# A nanobody against a thioredoxin domain

The target was a thioredoxin domain-containing protein, possibly represented here by just one domain. The binding site surrounded its Trp-Cys-Thr-Gly-Cys motif, where a loop runs into a helix.

Target sequence: MKVLKFGAVWCTGCIVMKPIWAEIEEEIPELKAEYFDYDENPEEIKKWDIGDEIPVFIFLDKEGKEFNRVVGQRSKEELVKFVKENLQK

Starting nanobody (VHH): EVQLVESGGGVVQPGGSLRLSCAASGFTVGDYFMSWVRQAPGKGPEWVSSILPGDGETLYADSVKGRFTISRDNSKNTLYLQMNSLRPEDTALYYCAKELEDKSYRLDYSSQGTLVTVSS

Predicted starting complex, target first:
Amino acid sequence: MKVLKFGAVWCTGCIVMKPIWAEIEEEIPELKAEYFDYDENPEEIKKWDIGDEIPVFIFLDKEGKEFNRVVGQRSKEELVKFVKENLQK
Amino acid sequence: EVQLVESGGGVVQPGGSLRLSCAASGFTVGDYFMSWVRQAPGKGPEWVSSILPGDGETLYADSVKGRFTISRDNSKNTLYLQMNSLRPEDTALYYCAKELEDKSYRLDYSSQGTLVTVSS
Repeated sequence: MKVLKFGAVWCTGCIVMKPIWAEIEEEIPELKAEYFDYDENPEEIKKWDIGDEIPVFIFLDKEGKEFNRVVGQRSKEELVKFVKENLQK
Repeated sequence: EVQLVESGGGVVQPGGSLRLSCAASGFTVGDYFMSWVRQAPGKGPEWVSSILPGDGETLYADSVKGRFTISRDNSKNTLYLQMNSLRPEDTALYYCAKELEDKSYRLDYSSQGTLVTVSS
């Protein structure tokens, strides 16, 4: 399982989520993560069909296929539960 | 009218300190998500630090954590960035930024900024 994180410098929700993801990734080191800046990565934005609203978190299975996405802020507890339940994908 | 005026930049040696100020008018700094953003020559903007409305929770980029402190003084309606243990890579134009009112969750950092140069 891998998470793609989309955010921007001007995005307050993206800023708030940074320490949350840092804690999650420390607690679940098996989770692979990659970050794409919205303004600097137009090819990835188009590839993953990222709309106007960020942050976006895209969850990929071990074959690199998207099986879920989240738009907007979420609590640490909600994300930890989701990641643990799907870690083997 | 919302206005943000940065000051306190200058030239310092590595290991030195500076305090940046951002004088605000047209709104109360304690009511808004406030941030410092910096832009080094030839690079894109980089988020540095934020202070949240209300109880004033603070957030820091990893590159500045432990060296920089964001704060505000509501009686002066001013945001601050205390910068200690400065390094050459901290050289940049520093902007303070206010969250927009339009529910877009966006920061506005179109002010002039204040230049910090760290050089031996």

Numbering is sequential along each chain and follows no antibody scheme. All structures and changes in binding were computed, and none was measured.

In the starting model, the target's loop residues Val9 and Trp10 met the binder's Val37, Arg106, Leu107 and Tyr109. The target's helix, through Thr12, Ile15, Val16 and Lys18, met the binder's Phe33, Trp47, Leu59, Glu99, Tyr105 and Leu107. Each round applied one or two swaps to the incumbent, the best binder design so far.

## The loop–helix junction and the helix face

In round 1, Leu107→Phe was predicted to impair engagement with the target severely. The binder's leucine had packed against target Trp10 and Thr12 while its backbone hydrogen-bonded to that of Trp10. With phenylalanine, no reliable binding pose emerged, perhaps because a rigid ring fitted this junction poorly. Leucine stayed.

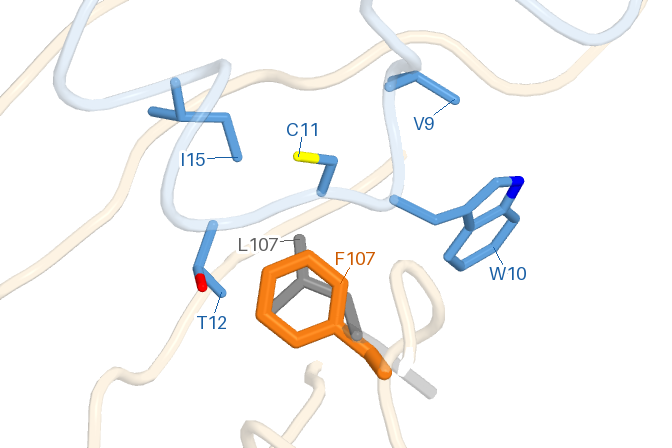
Leu107→Phe near target Trp10, Thr12 and Ile15, with the old side chain gray, the new one orange and target residues blue. Throughout, dashed lines are the polar contacts of just the one model drawn; only those that persist from model to model count as bonds in the text.

In round 2, Leu107→Ile was expected to leave the nanobody far less able to bind, and was discarded. The complex could not be modelled with confidence. Isoleucine matches leucine in size but branches nearer the backbone, suggesting that the fit against target Trp10 and Thr12 depended on shape as well as hydrophobicity.

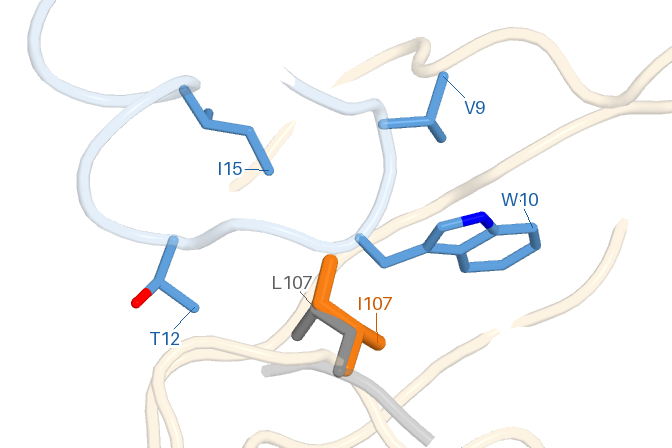
Leu107→Ile beside target Val9, Trp10, Thr12 and Ile15.

With Leu59→Ile in round 3, binding was predicted to be better. The binder's leucine had touched target Ile15; isoleucine kept that contact and also reached target Pro19. The shifted branch probably suited this nonpolar face of the helix, and the variant became the incumbent.

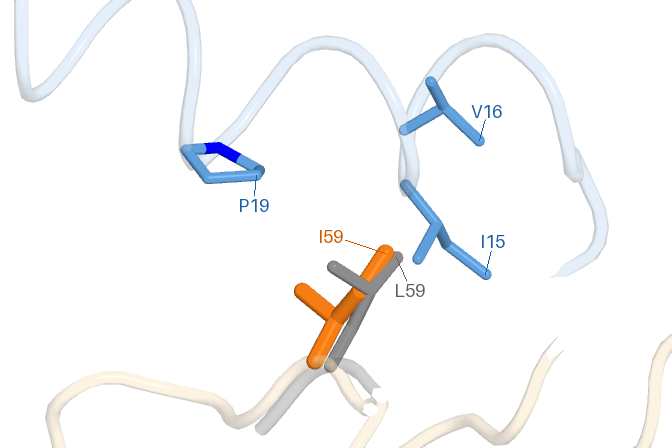
Leu59→Ile with target Ile15, Val16 and Pro19.

## Around target Thr12

Against that baseline, Tyr105→Lys raised the computed affinity in round 4 and was carried forward. Both residues hydrogen-bonded to target Thr12 through the backbone, so the local contacts did not explain the gain. Elsewhere, binder Tyr109 recovered the packing against target Trp10 seen in the starting model.

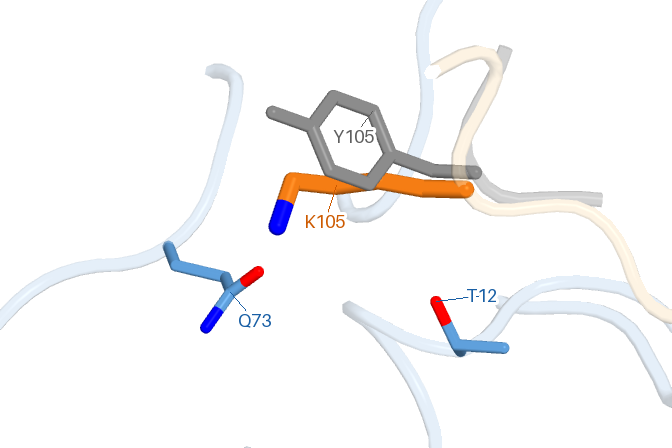
Tyr105→Lys with target Thr12 and Gln73.

Round 5 repeated Leu107→Phe on the new incumbent, and the variant was predicted to bind much more loosely. Leucine's hold on target Trp10 and Thr12 again gave way to an uncertain pose. The gains elsewhere had apparently not made the ring acceptable, and it was dropped.

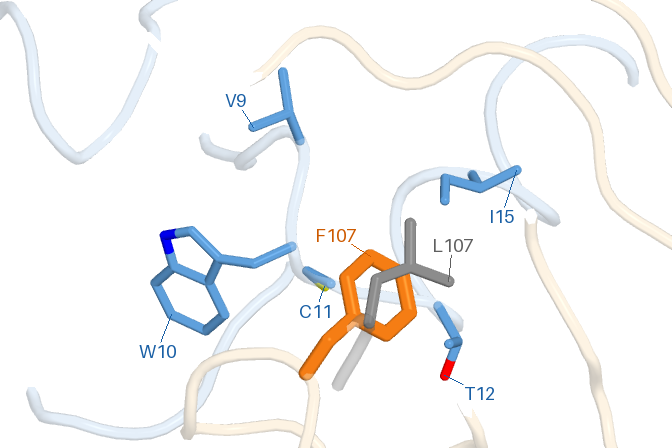
Leu107→Phe among target Val9, Trp10, Cys11, Thr12 and Ile15.

In round 6, modelled binding strength for Glu99→Lys was far below the incumbent's. The binder's glutamate had packed against target Thr12 and hydrogen-bonded to it, whereas the lysine variant could not be placed reliably. A carboxylate accepts hydrogen bonds and lysine's ammonium group cannot, which may explain the loss. Glutamate remained.

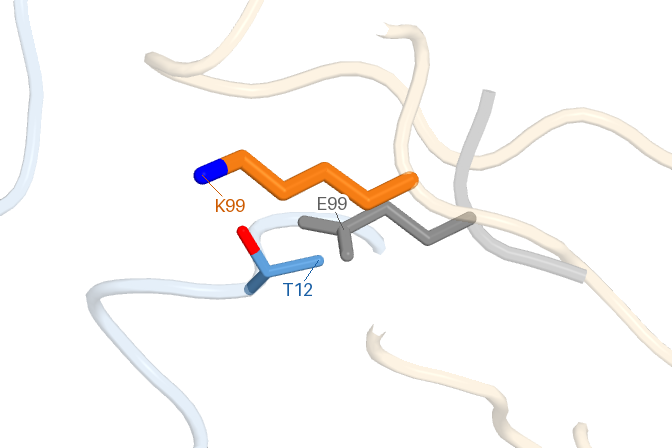
Glu99→Lys beside target Thr12.

Round 7 combined Glu99→Thr with Tyr109→Trp, and predicted engagement was greatly impaired. In the incumbent, Glu99 bonded to target Thr12 and Tyr109 lay against target Val9 and Trp10. The variant had no dependable pose and was set aside. Threonine may have been too short to replace glutamate, but this round could not separate the swaps.

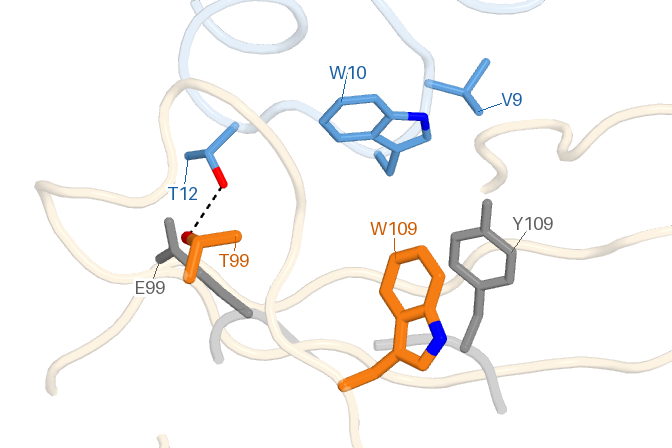
Glu99→Thr and Tyr109→Trp with target Val9, Trp10 and Thr12.

## Along the target helix

In round 8, Ile59→Gly with Lys105→Arg was expected to leave the nanobody much less able to bind. Glycine removed the side chain that had covered target Ile15 and Pro19, while arginine kept a positive charge at the position bonded to target Thr12. Lost packing was a plausible cause, although neither swap was tested alone and the pose was uncertain. Both were dropped.

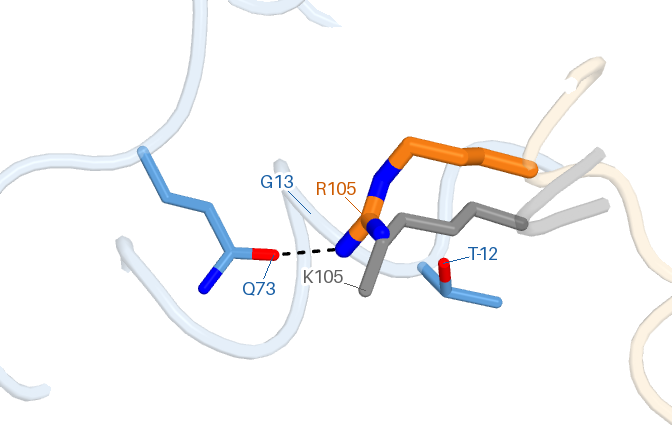
Lys105→Arg with target Thr12, Gly13 and Gln73.

With Ser50→Leu in round 9, binding was predicted to be far poorer. Serine had only grazed target Ile15. Leucine packed against it, and binder Ile59 gained a contact with target Val16. However, binder Phe33 lost its packing on target Ile15 and Val16, and binder Glu99 lost its hydrogen bond to target Thr12. The added bulk seemed to displace more valuable contacts than it made, so serine stayed.

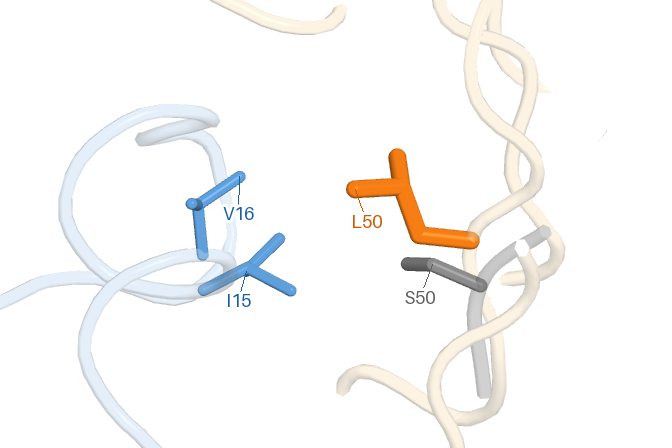
Ser50→Leu beside target Ile15 and Val16.

## The target loop and the periphery

Relative to the incumbent, Arg106→Tyr with Leu107→Arg sharply lowered computed affinity in round 10. Both original residues had rested on target Trp10, and no trustworthy pose was found without them. Putting a charge in leucine's largely nonpolar setting may have been costly, although the tyrosine could also have contributed. Neither was kept.

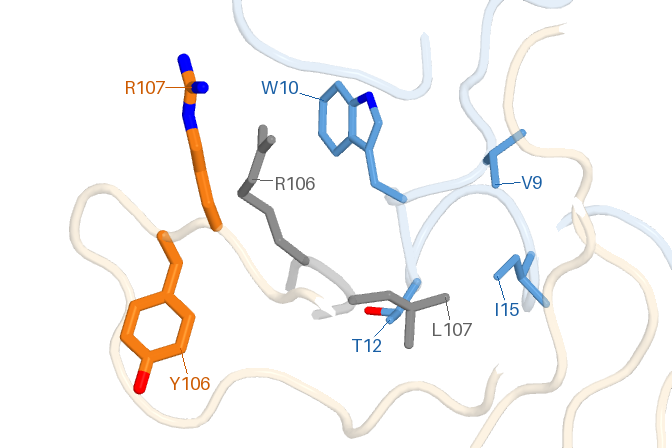
Arg106→Tyr and Leu107→Arg, laid onto the earlier design's pose, with target Val9, Trp10, Thr12 and Ile15.

Round 11 tried Leu107→Val, which was predicted to bind far more loosely and was discarded. Its placement on the target was unresolved. Valine branches early, like isoleucine, and is shorter than leucine, so it probably could not reproduce the packing on target Trp10 and Thr12.

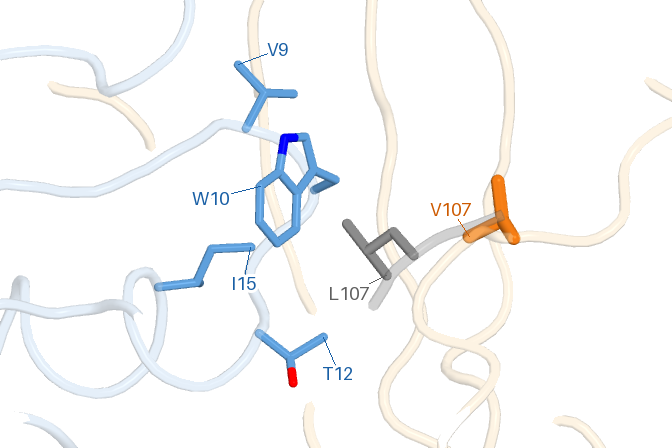
Leu107→Val, laid onto the earlier design's pose, near target Trp10 and Thr12.

In round 12, modelled binding strength for Glu57→Thr was about level with the incumbent's. Neither residue made a persistent contact with the target, which probably explains why removing the charge mattered little. The incumbent kept Glu57.

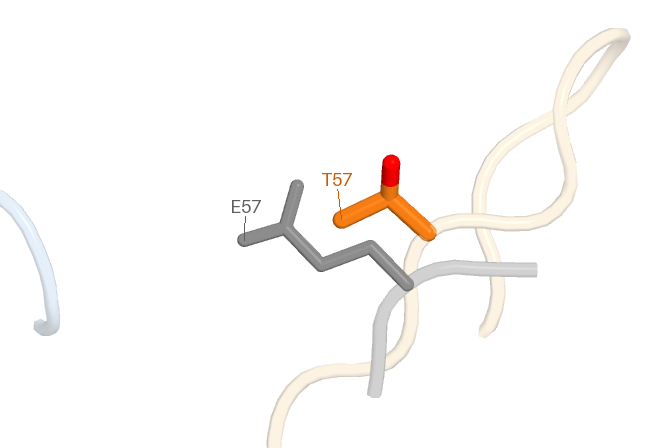
Glu57→Thr, with no target residue close enough to be drawn.

Round 13 paired Asp108→Glu with Tyr109→Trp, and predicted engagement was enhanced. Neither acid at binder position 108 touched the target consistently, while tryptophan, like tyrosine, packed against target Val9 and Trp10. Its broader ring may have covered them better, but the credit belonged to the pair, and both entered the incumbent. The result also cast suspicion on Glu99→Thr in round 7.

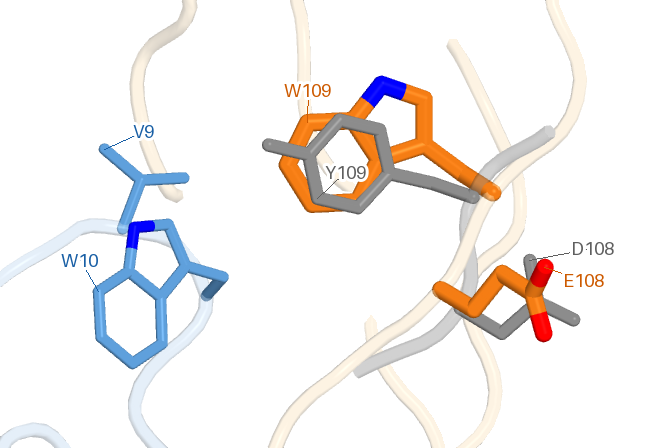
Asp108→Glu and Tyr109→Trp with target Val9 and Trp10.

In round 14, Leu107→Phe was expected to leave this updated binder much less able to bind. This time a pose was available: phenylalanine kept the backbone bond to target Trp10, packed on Trp10 and Thr12, and even reached target Ile15. Yet binder Glu99 lost its hydrogen bond to target Thr12. As in round 9, extra bulk appeared to disturb another contact, and the swap was rejected.

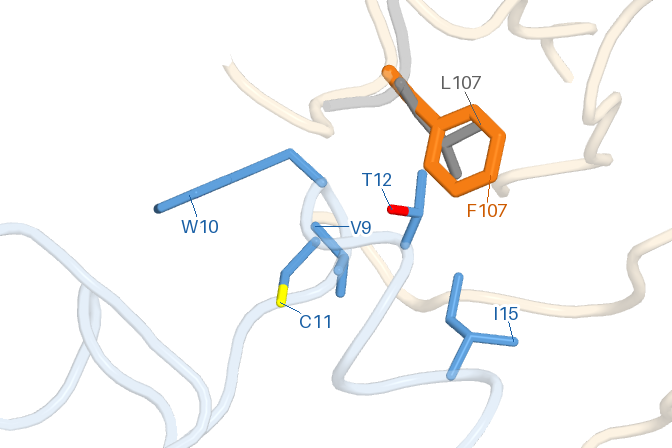
Leu107→Phe with target Val9, Trp10, Cys11, Thr12 and Ile15.

With Leu107→Thr in round 15, binding was predicted to be much poorer, and leucine remained. No convincing complex emerged. Threonine shares valine's short, branched shape and adds a hydroxyl, making it an unlikely substitute for leucine's packing against target Trp10 and Thr12.

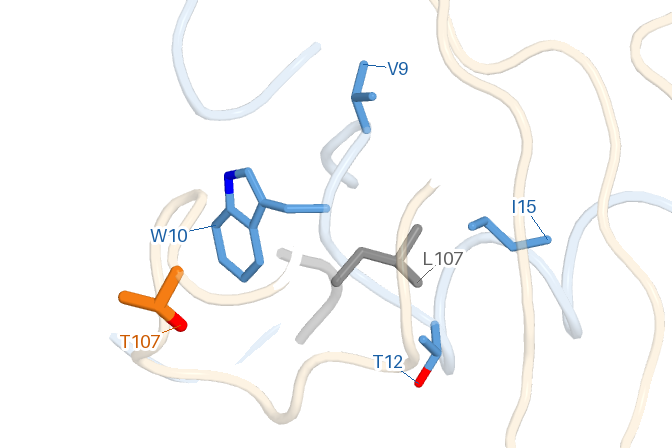
Leu107→Thr, laid onto the earlier design's pose, near target Trp10 and Thr12.

## The target helix and neighbouring Gln73

In round 16, Phe33→Ser with Ile59→Val lowered computed affinity far below baseline. Binder Phe33 had spanned target Thr12, Ile15 and Val16, and binder Ile59 had covered target Ile15 and Pro19. The variant could not be positioned confidently and was dropped. Both swaps removed nonpolar surface facing the helix, so either or both could have been responsible.

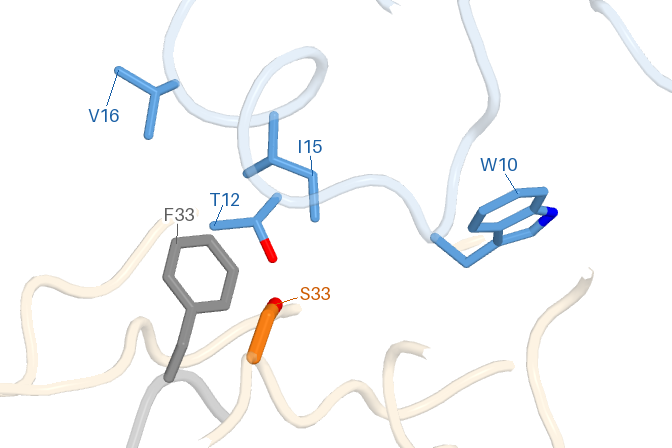
Phe33→Ser with target Trp10, Thr12, Ile15 and Val16.

Round 17 introduced Lys105→Ile, and the variant was predicted to bind much more loosely. In the incumbent, lysine by now also hydrogen-bonded to target Gln73. Isoleucine preserved the backbone bonds to target Thr12 but lost the Gln73 bond, and binder Glu99 lost both its bond and its packing with Thr12. A branched, nonpolar residue seemed to unsettle this polar cluster, so lysine stayed.

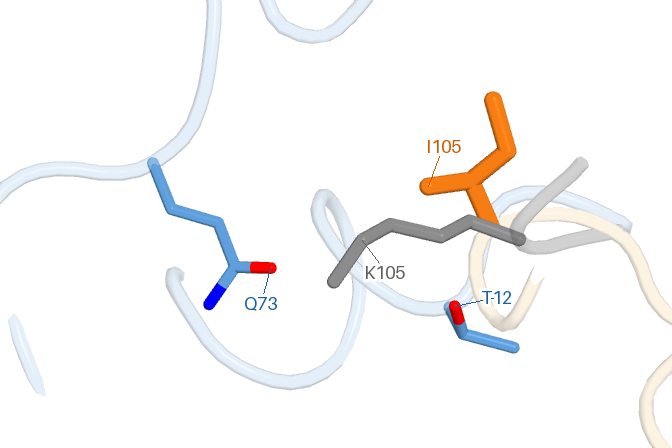
Lys105→Ile with target Thr12 and Gln73.

In round 18, modelled binding strength for Ser50→Trp was far lower than the incumbent's. Serine's glancing contact with target Ile15 gave way to an unreliable pose, and the swap was discarded. Together with the leucine result, this suggested that there was little spare room at binder position 50.

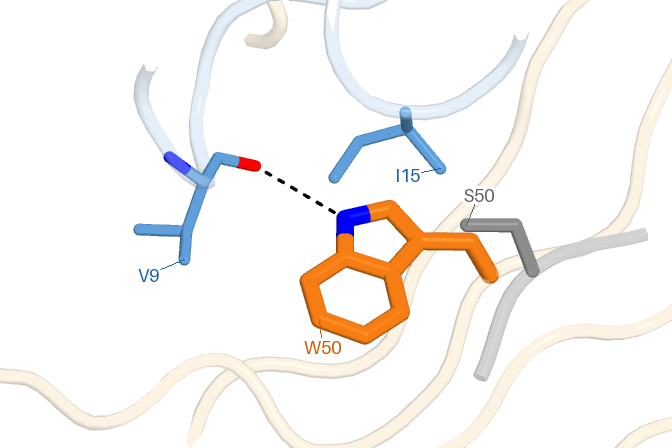
Ser50→Trp with target Val9 and Ile15.

## The interface as a whole

The best design was the incumbent from round 13, carrying Leu59→Ile, Tyr105→Lys, Asp108→Glu and Tyr109→Trp. It was predicted to bind far better than the starting nanobody, and its interface was modelled with confidence.

Final sequence: EVQLVESGGGVVQPGGSLRLSCAASGFTVGDYFMSWVRQAPGKGPEWVSSILPGDGETIYADSVKGRFTISRDNSKNTLYLQMNSLRPEDTALYYCAKELEDKSKRLEWSSQGTLVTVSS

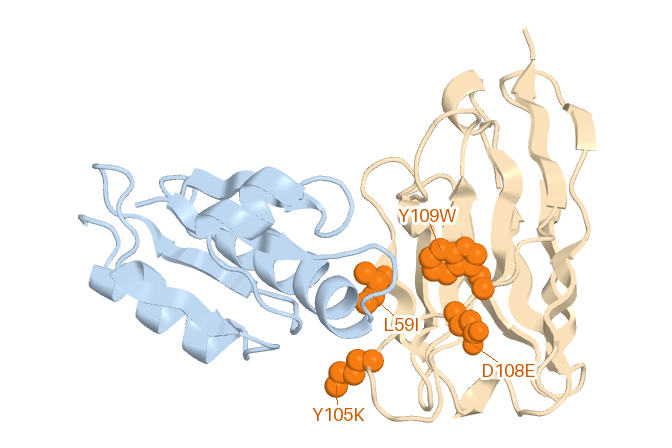
The final complex, with the target pale blue, the binder pale orange and the side chains that differ from the start as orange spheres.

At the target's Val9 and Trp10, the predictions favored a binder with leucine at 107, backbone-bonded to Trp10, and tryptophan at 109 accompanied by glutamate at 108. Binder Val37 and Arg106 completed this patch, though neither was tested alone. Around target Thr12, they favored glutamate at binder position 99 as a hydrogen-bond partner and lysine at 105, able to reach target Gln73. Along the helix, they favored isoleucine at binder position 59 and a small serine at 50, alongside the binder's aromatic Phe33 and untested Trp47.

The predictions argued against phenylalanine or early-branching residues at binder position 107, bulk at 50, lysine at 99, isoleucine at 105, and shrinking 33 and 59 together. They also disfavored extra hydrophobic packing when it came at the expense of the hydrogen bond between binder Glu99 and target Thr12.